User: What is the target, and where does the nanobody sit on it?

Target: MIMLMKHRVSIYALIVFTLLSVVIWRNGQSDFNNVQWEQYVVGSGDTLWSIAKMSNVEEDTRDIIAVMQDHNDMKSVDLHPGDVVLYPVSK

Starting nanobody: EVKLVESGGGLVQPGGSLRLSCAASGSVSSLLDMGWYRQTPGKQRDLVADISRRGYTYYGDSVKGRFTISRDNTKNTVYLQMNSLKPEDTAVYYCYGDRRGYPPYWGQGTQVTVSS

Predicted structure:
Amino acid sequence: MIMLMKHRVSIYALIVFTLLSVVIWRNGQSDFNNVQWEQYVVGSGDTLWSIAKMSNVEEDTRDIIAVMQDHNDMKSVDLHPGDVVLYPVSK
Amino acid sequence: EVKLVESGGGLVQPGGSLRLSCAASGSVSSLLDMGWYRQTPGKQRDLVADISRRGYTYYGDSVKGRFTISRDNTKNTVYLQMNSLKPEDTAVYYCYGDRRGYPPYWGQGTQVTVSS
């Protein structure tokens, strides 16, 4: 009886800790819900990094690059002059 | 306002090493990327290295493999370890701090000279 009650308290503490960890993790997530996507024609010497730096979205450069790769359905990191890449711009 | 102060420049022989530091003060919470550009007389500033707040690094092609950028967010300081220095690395090195949607902050620059 007492062992079962202590076990239930530990379960609630684990559940609360898990919920708090998820809330903290979600609050640290980048926010791209309110962006427009602009076209850019790749020039000689352009990279995903240089195109991501054109974005005015206040998110980490790592996250901007990842969202660009996903939105553009990129299968490789190779960019060729004349390619069209979409990059995020905050409204 | 943010103030950027570079240190660590100087004269070094080819093949040598230097470590640059750039300390940010003021409203440092507005900074996202920090990094280094360099400029030789008569040329545009060239990217040397960039590091995001979460540690994503990007290097200019001419320094990749020789230079390492790092960042201490608790001290708001960015470092550039420069190894295997060449005479072509001679330039004024500028620290910068990026703000999305606004011009970046720039330091005053520190001279690096690689010569025998």

Expert: It is a LysM domain-containing protein from Paenibacillus. The site spans the target's helical W49, K53 and T61 to I65, plus loop residues including T47 and the acidic E58, E59 and D60. Both chains are numbered sequentially, without an antibody numbering scheme. All structures and binding effects here are computed, so treat them as informed guesses rather than measurements.

User: With the starting nanobody as the baseline, what does R54Y+D98N do? R54 in CDR2 forms a salt bridge with the target's D63, and D98 in CDR3 forms one with its K53.

Expert: This variant is predicted to bind much more weakly, with no reliable pose. Removing both charge pairs is the likely cause, though their shares cannot be separated.

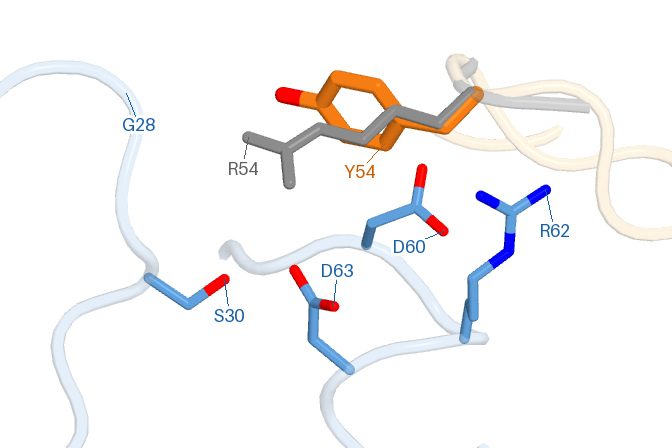
R54Y overlaid on the baseline pose near target D60, R62 and D63, with the old side chain gray, the new one orange and target residues blue. Dashes in these pictures mark polar contacts in a single prediction; the discussion ignores those that don't recur across predictions.

User: And Y56D+Y58L? In CDR2, Y56 rests against target W49, R62 and I65, while Y58 touches W49 and hydrogen-bonds to T47.

Expert: Predicted binding is far weaker, and the nanobody finds no definite position. Target W49 loses two aromatic neighbors, and aspartate probably suits that greasy surface poorly.

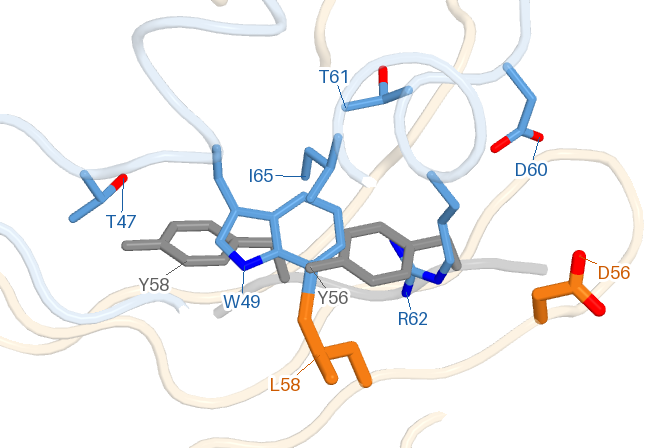
Y56D+Y58L beside target T47, W49, R62 and I65.

User: What about S52F+Y58S? S52 in CDR2 hydrogen-bonds to target D60, and Y58 contacts T47 and W49.

Expert: The pair is expected to bind much more weakly, without a trustworthy pose. Phenylalanine cannot supply serine's hydrogen bond, while serine at 58 would cover little of W49. Either could be responsible.

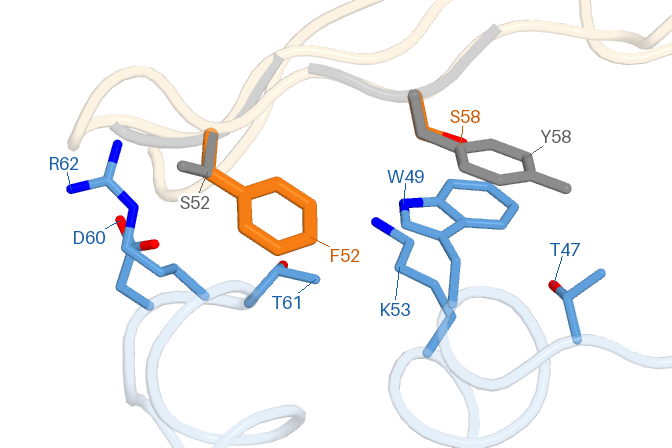
S52F+Y58S overlaid on the baseline pose near target T47, W49 and D60.

User: How does L31I+G55A fare? L31 in CDR1 has no consistent target contact, and G55 in CDR2 only grazes target R62.

Expert: It is predicted to bind more tightly and becomes the baseline. A55 makes a backbone hydrogen bond to R62, while I31 still lacks a steady contact. Alanine may stabilize the loop, but neither mutation is tested alone.

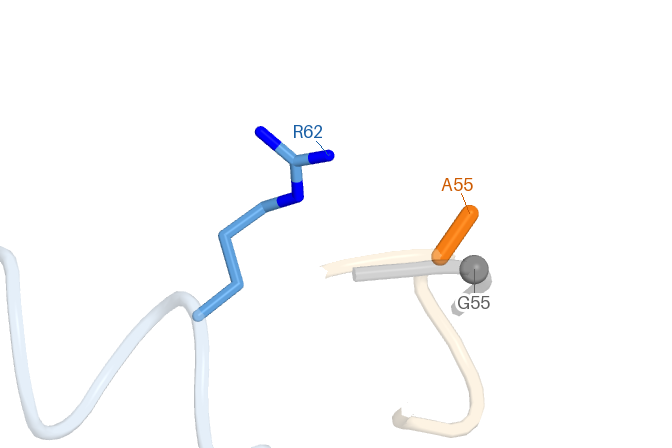
G55A next to target R62.

User: What happens with R53A+R54K? Both CDR2 arginines make backbone hydrogen bonds to target D60, and R54 also engages R62 and D63.

Expert: Much weaker binding is predicted, with no dependable pose. The contacts do not explain it well, since alanine keeps a backbone and lysine keeps the charge.

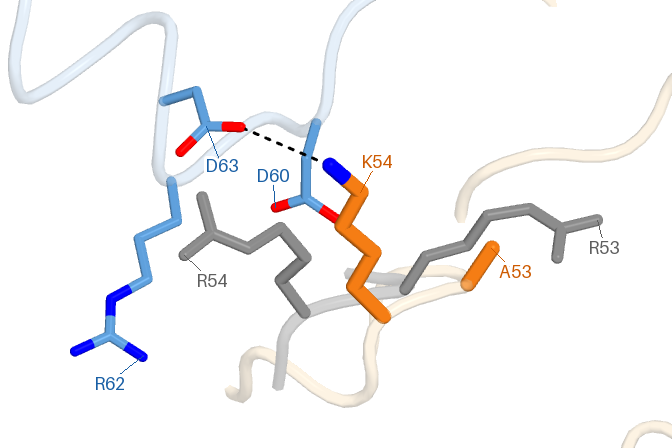
R53A+R54K near target D60, R62 and D63.

User: And D50I+Y58Q? D50 in CDR2 touches target W49 and pairs with K53, while Y58 lies against T47 and W49.

Expert: The model loses a clear pose and predicts far weaker binding. Giving up a salt bridge and an aromatic ring together plausibly undermines the grip around W49.

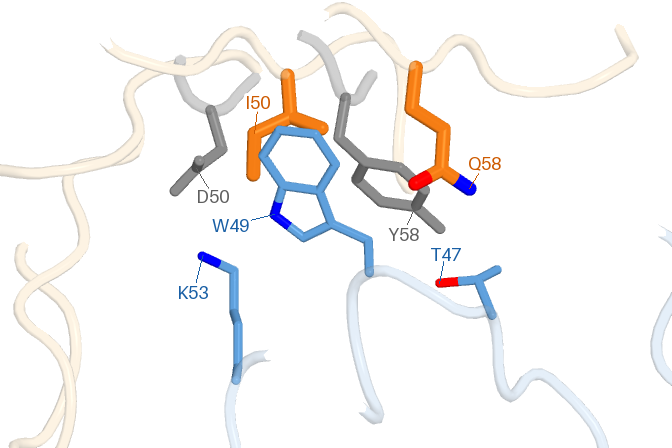
D50I+Y58Q beside target T47, W49 and K53.

User: What does Y58S do alone to that packing on target T47 and W49?

Expert: Even alone, it is predicted to bind much more weakly, leaving the pose uncertain. Serine retains a hydroxyl, so the tyrosine's nonpolar bulk is probably what matters.

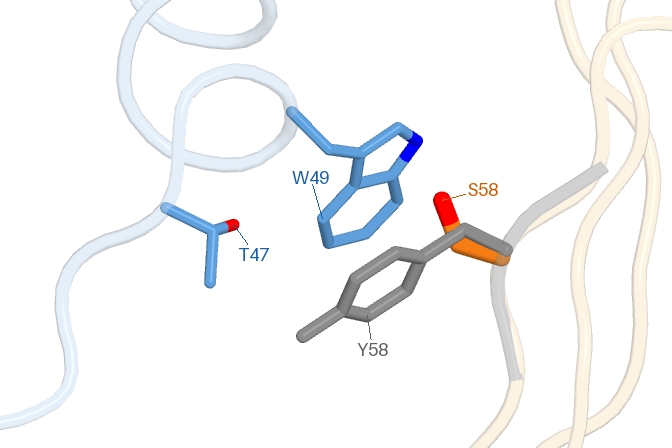
Y58S overlaid on the baseline pose near target T47 and W49.

User: And Y58F, at the same spot against target T47 and W49?

Expert: Tighter binding is predicted, making this the new baseline. F58 keeps both contacts. The hydroxyl appears dispensable, and removing it may spare the cost of partly burying a polar group.

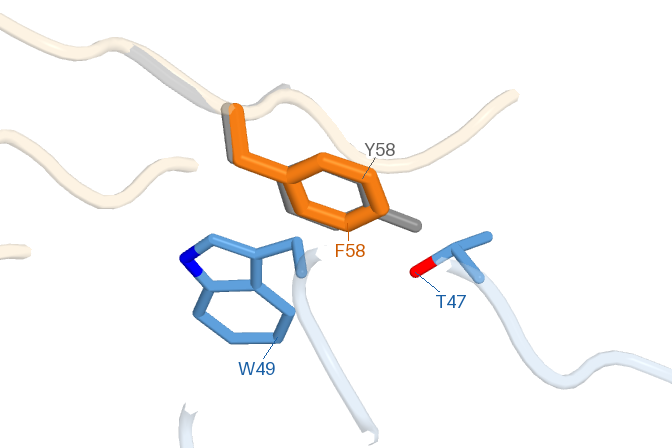
Y58F beside target T47 and W49.

User: What about L32H+R54K? L32 in CDR1 now just brushes target E59, and R54 contacts D60, R62 and D63.

Expert: This variant is predicted to bind more tightly, and both mutations carry forward. H32 packs against target E58 and hydrogen-bonds to it. K54 preserves the backbone bonds and salt bridge and adds packing on D63, though the nanobody's R100 loses a contact with target S55. Histidine plausibly suits the acidic loop better than leucine, but either mutation could drive the gain. Since lysine is tolerated here, R53A becomes the likelier cause of the R53A+R54K result.

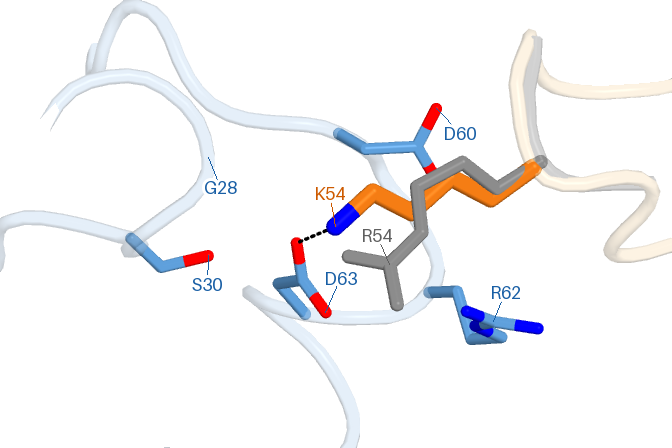
R54K near target D60, R62 and D63.

User: How about D33E+S52D? D33 in CDR1 pairs with target K53 and hydrogen-bonds to T61, and S52 bonds to D60.

Expert: Binding is computed to be far weaker, and no convincing pose emerges. Aspartate at 52 would face the like-charged D60, and glutamate may be too long for the contacts at 33.

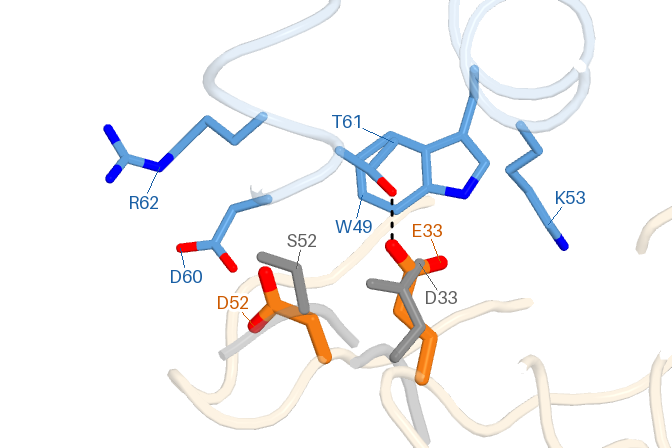
D33E+S52D near target K53, D60 and T61.

User: And D33I+D50R? Both aspartates form salt bridges with target K53.

Expert: The variant is predicted to bind much more weakly and has no settled pose. K53 loses two acidic partners and gains a positive neighbor, which probably repels it.

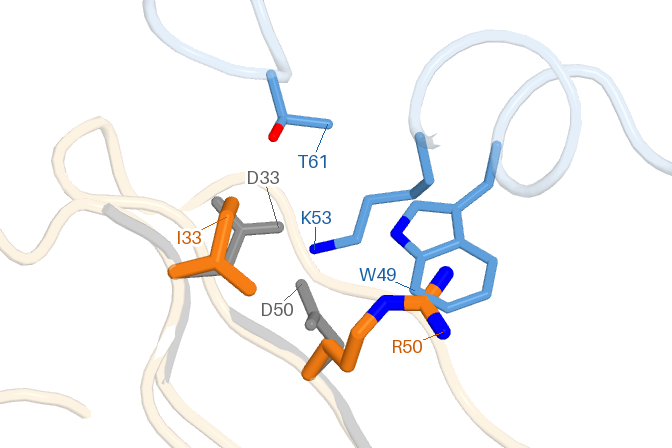
D33I+D50R overlaid on the baseline pose near target W49, K53 and T61.

User: What does H32K+R100D do? H32 bonds to target E58. R100 in CDR3 lies along target N56 to E58, hydrogen-bonding to T61 and the backbone of V57 and E59.

Expert: Predicted binding drops sharply, with no reliable placement. Aspartate cannot donate arginine's hydrogen bonds and brings negative charge to an acidic loop. That seems a likely cause, although H32K may contribute.

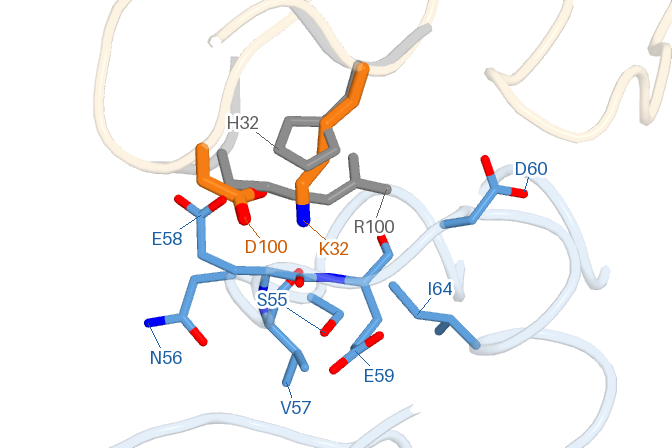
H32K+R100D overlaid on the baseline pose along target N56 to D60.

User: What about F58N, replacing the ring that touches target T47 and W49?

Expert: It is predicted to bind far more weakly. N58 still touches W49 but loses T47. The nanobody's framework L47 also leaves W49, and K54 loses its backbone bond to target R62. A small polar residue here seems to loosen the surrounding interface.

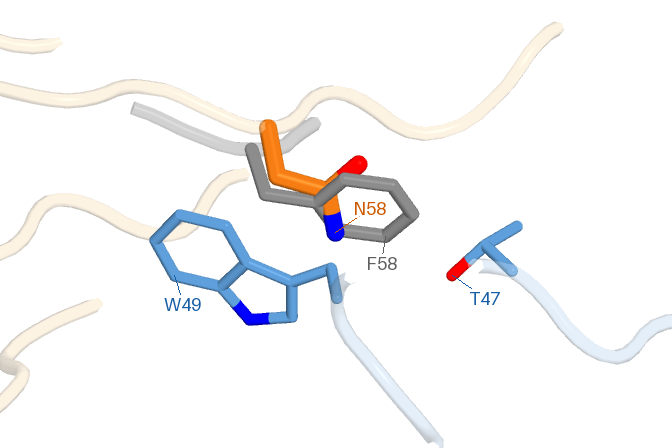
F58N beside target T47 and W49.

User: And K54R+F58I? K54 engages target D60, R62 and D63, and F58 covers T47 and W49.

Expert: Much weaker binding is expected. R54 keeps the salt bridge and backbone bonds but loses packing on D63, while I58 touches only W49. These modest changes do not readily explain so large a drop.

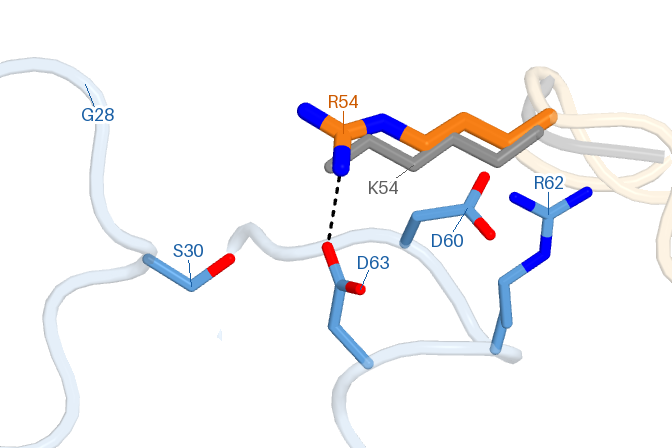
K54R near target D60, R62 and D63.

User: What happens if F58I alone replaces the ring against target T47 and W49?

Expert: It is predicted to bind about as tightly as the baseline, which stays in place. I58 keeps W49 and loses T47, and the nanobody's R100 no longer sits close to the like-charged target K53. A bulky nonpolar side chain apparently suffices. This implicates K54R in the previous drop, at least alongside isoleucine, since earlier baselines tolerate arginine.

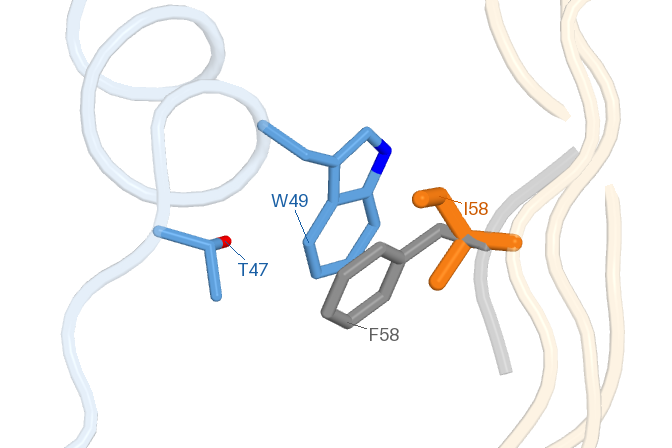
F58I beside target T47 and W49.

User: How does D33Y+R100T fare? D33 holds target K53 and T61, and R100 bonds to T61 and the loop before it.

Expert: The prediction is far weaker binding, without a credible pose. Tyrosine forfeits the salt bridge, and threonine is probably too short to replace arginine's hydrogen bonds.

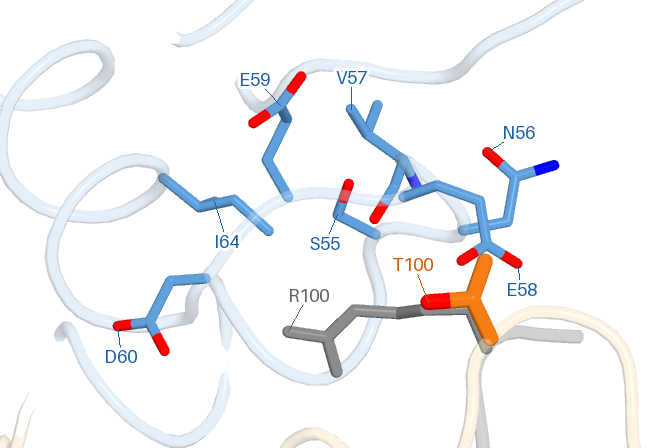
R100T overlaid on the baseline pose along target N56 to D60.

User: And K54I+D98G? These residues pair with target D63 and K53, respectively.

Expert: This variant is predicted to bind much more weakly, with its position unresolved. As with R54Y+D98N, two salt bridges go together, suggesting that at least one is important.

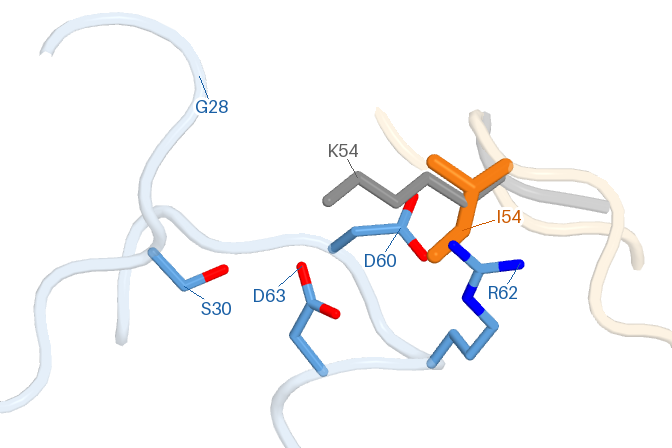
K54I overlaid on the baseline pose near target D60, R62 and D63.

User: What about H32F+S52Q? H32 hydrogen-bonds to target E58, and S52 to D60.

Expert: Binding is again modelled as far weaker, with no firm pose. Phenylalanine cannot make histidine's hydrogen bond, and glutamine may crowd the space that serine fits.

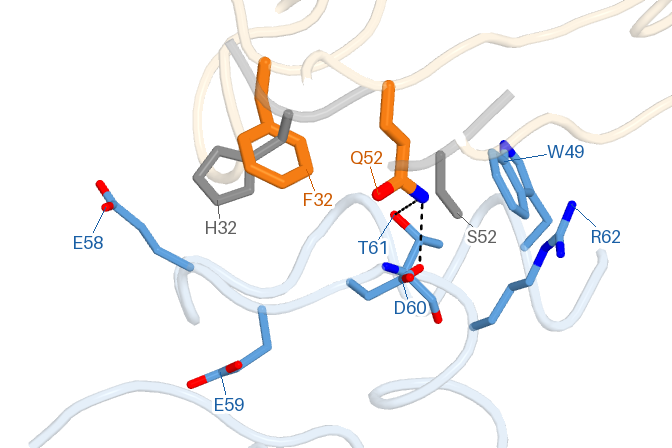
H32F+S52Q near target E58, E59 and D60.

User: Which design comes out best overall?

Expert: The baseline carrying L31I+L32H+R54K+G55A+Y58F. It is predicted to bind much more tightly than the starting nanobody, with moderate confidence in its interface.

Final nanobody: EVKLVESGGGLVQPGGSLRLSCAASGSVSSIHDMGWYRQTPGKQRDLVADISRKAYTFYGDSVKGRFTISRDNTKNTVYLQMNSLKPEDTAVYYCYGDRRGYPPYWGQGTQVTVSS

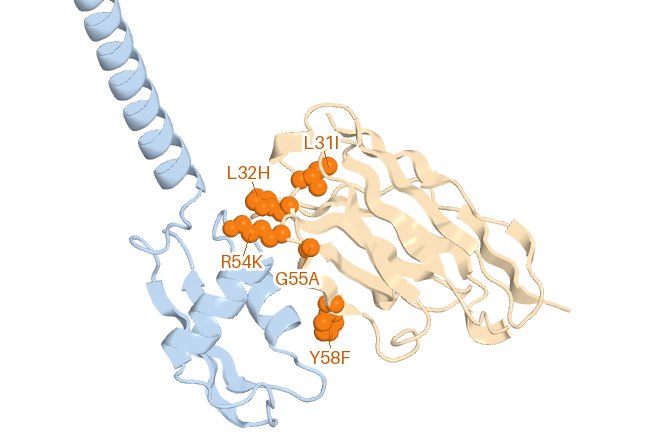
The final complex, with the target pale blue, the nanobody pale orange and side chains that differ from the start as orange spheres.

User: So what does this target want from a binder?

Expert: The predictions favor nonpolar cover for target W49, supplied by the nanobody's L47, Y56 and position 58. The clearest evidence is at 58, where phenylalanine improves on tyrosine, isoleucine roughly matches phenylalanine, and serine and asparagine fare badly.

They also favor acidic partners for target K53, namely the nanobody's D33, D50 and D98. The target's acidic stretch appears to suit hydrogen-bond donors and positive charges: H32 at E58, a small S52 at D60, K54 at D63 and R100 along the loop backbone. Keeping the nanobody's R53 and A55, whose backbones bond to target D60 and R62, looks prudent. These preferences come from paired mutations, so each is less certain individually.

The changes to avoid, on these predictions, are small polar residues at 58, bulk or negative charge at 52, and removing or reversing the charges at 33, 50, 54, 98 and 100.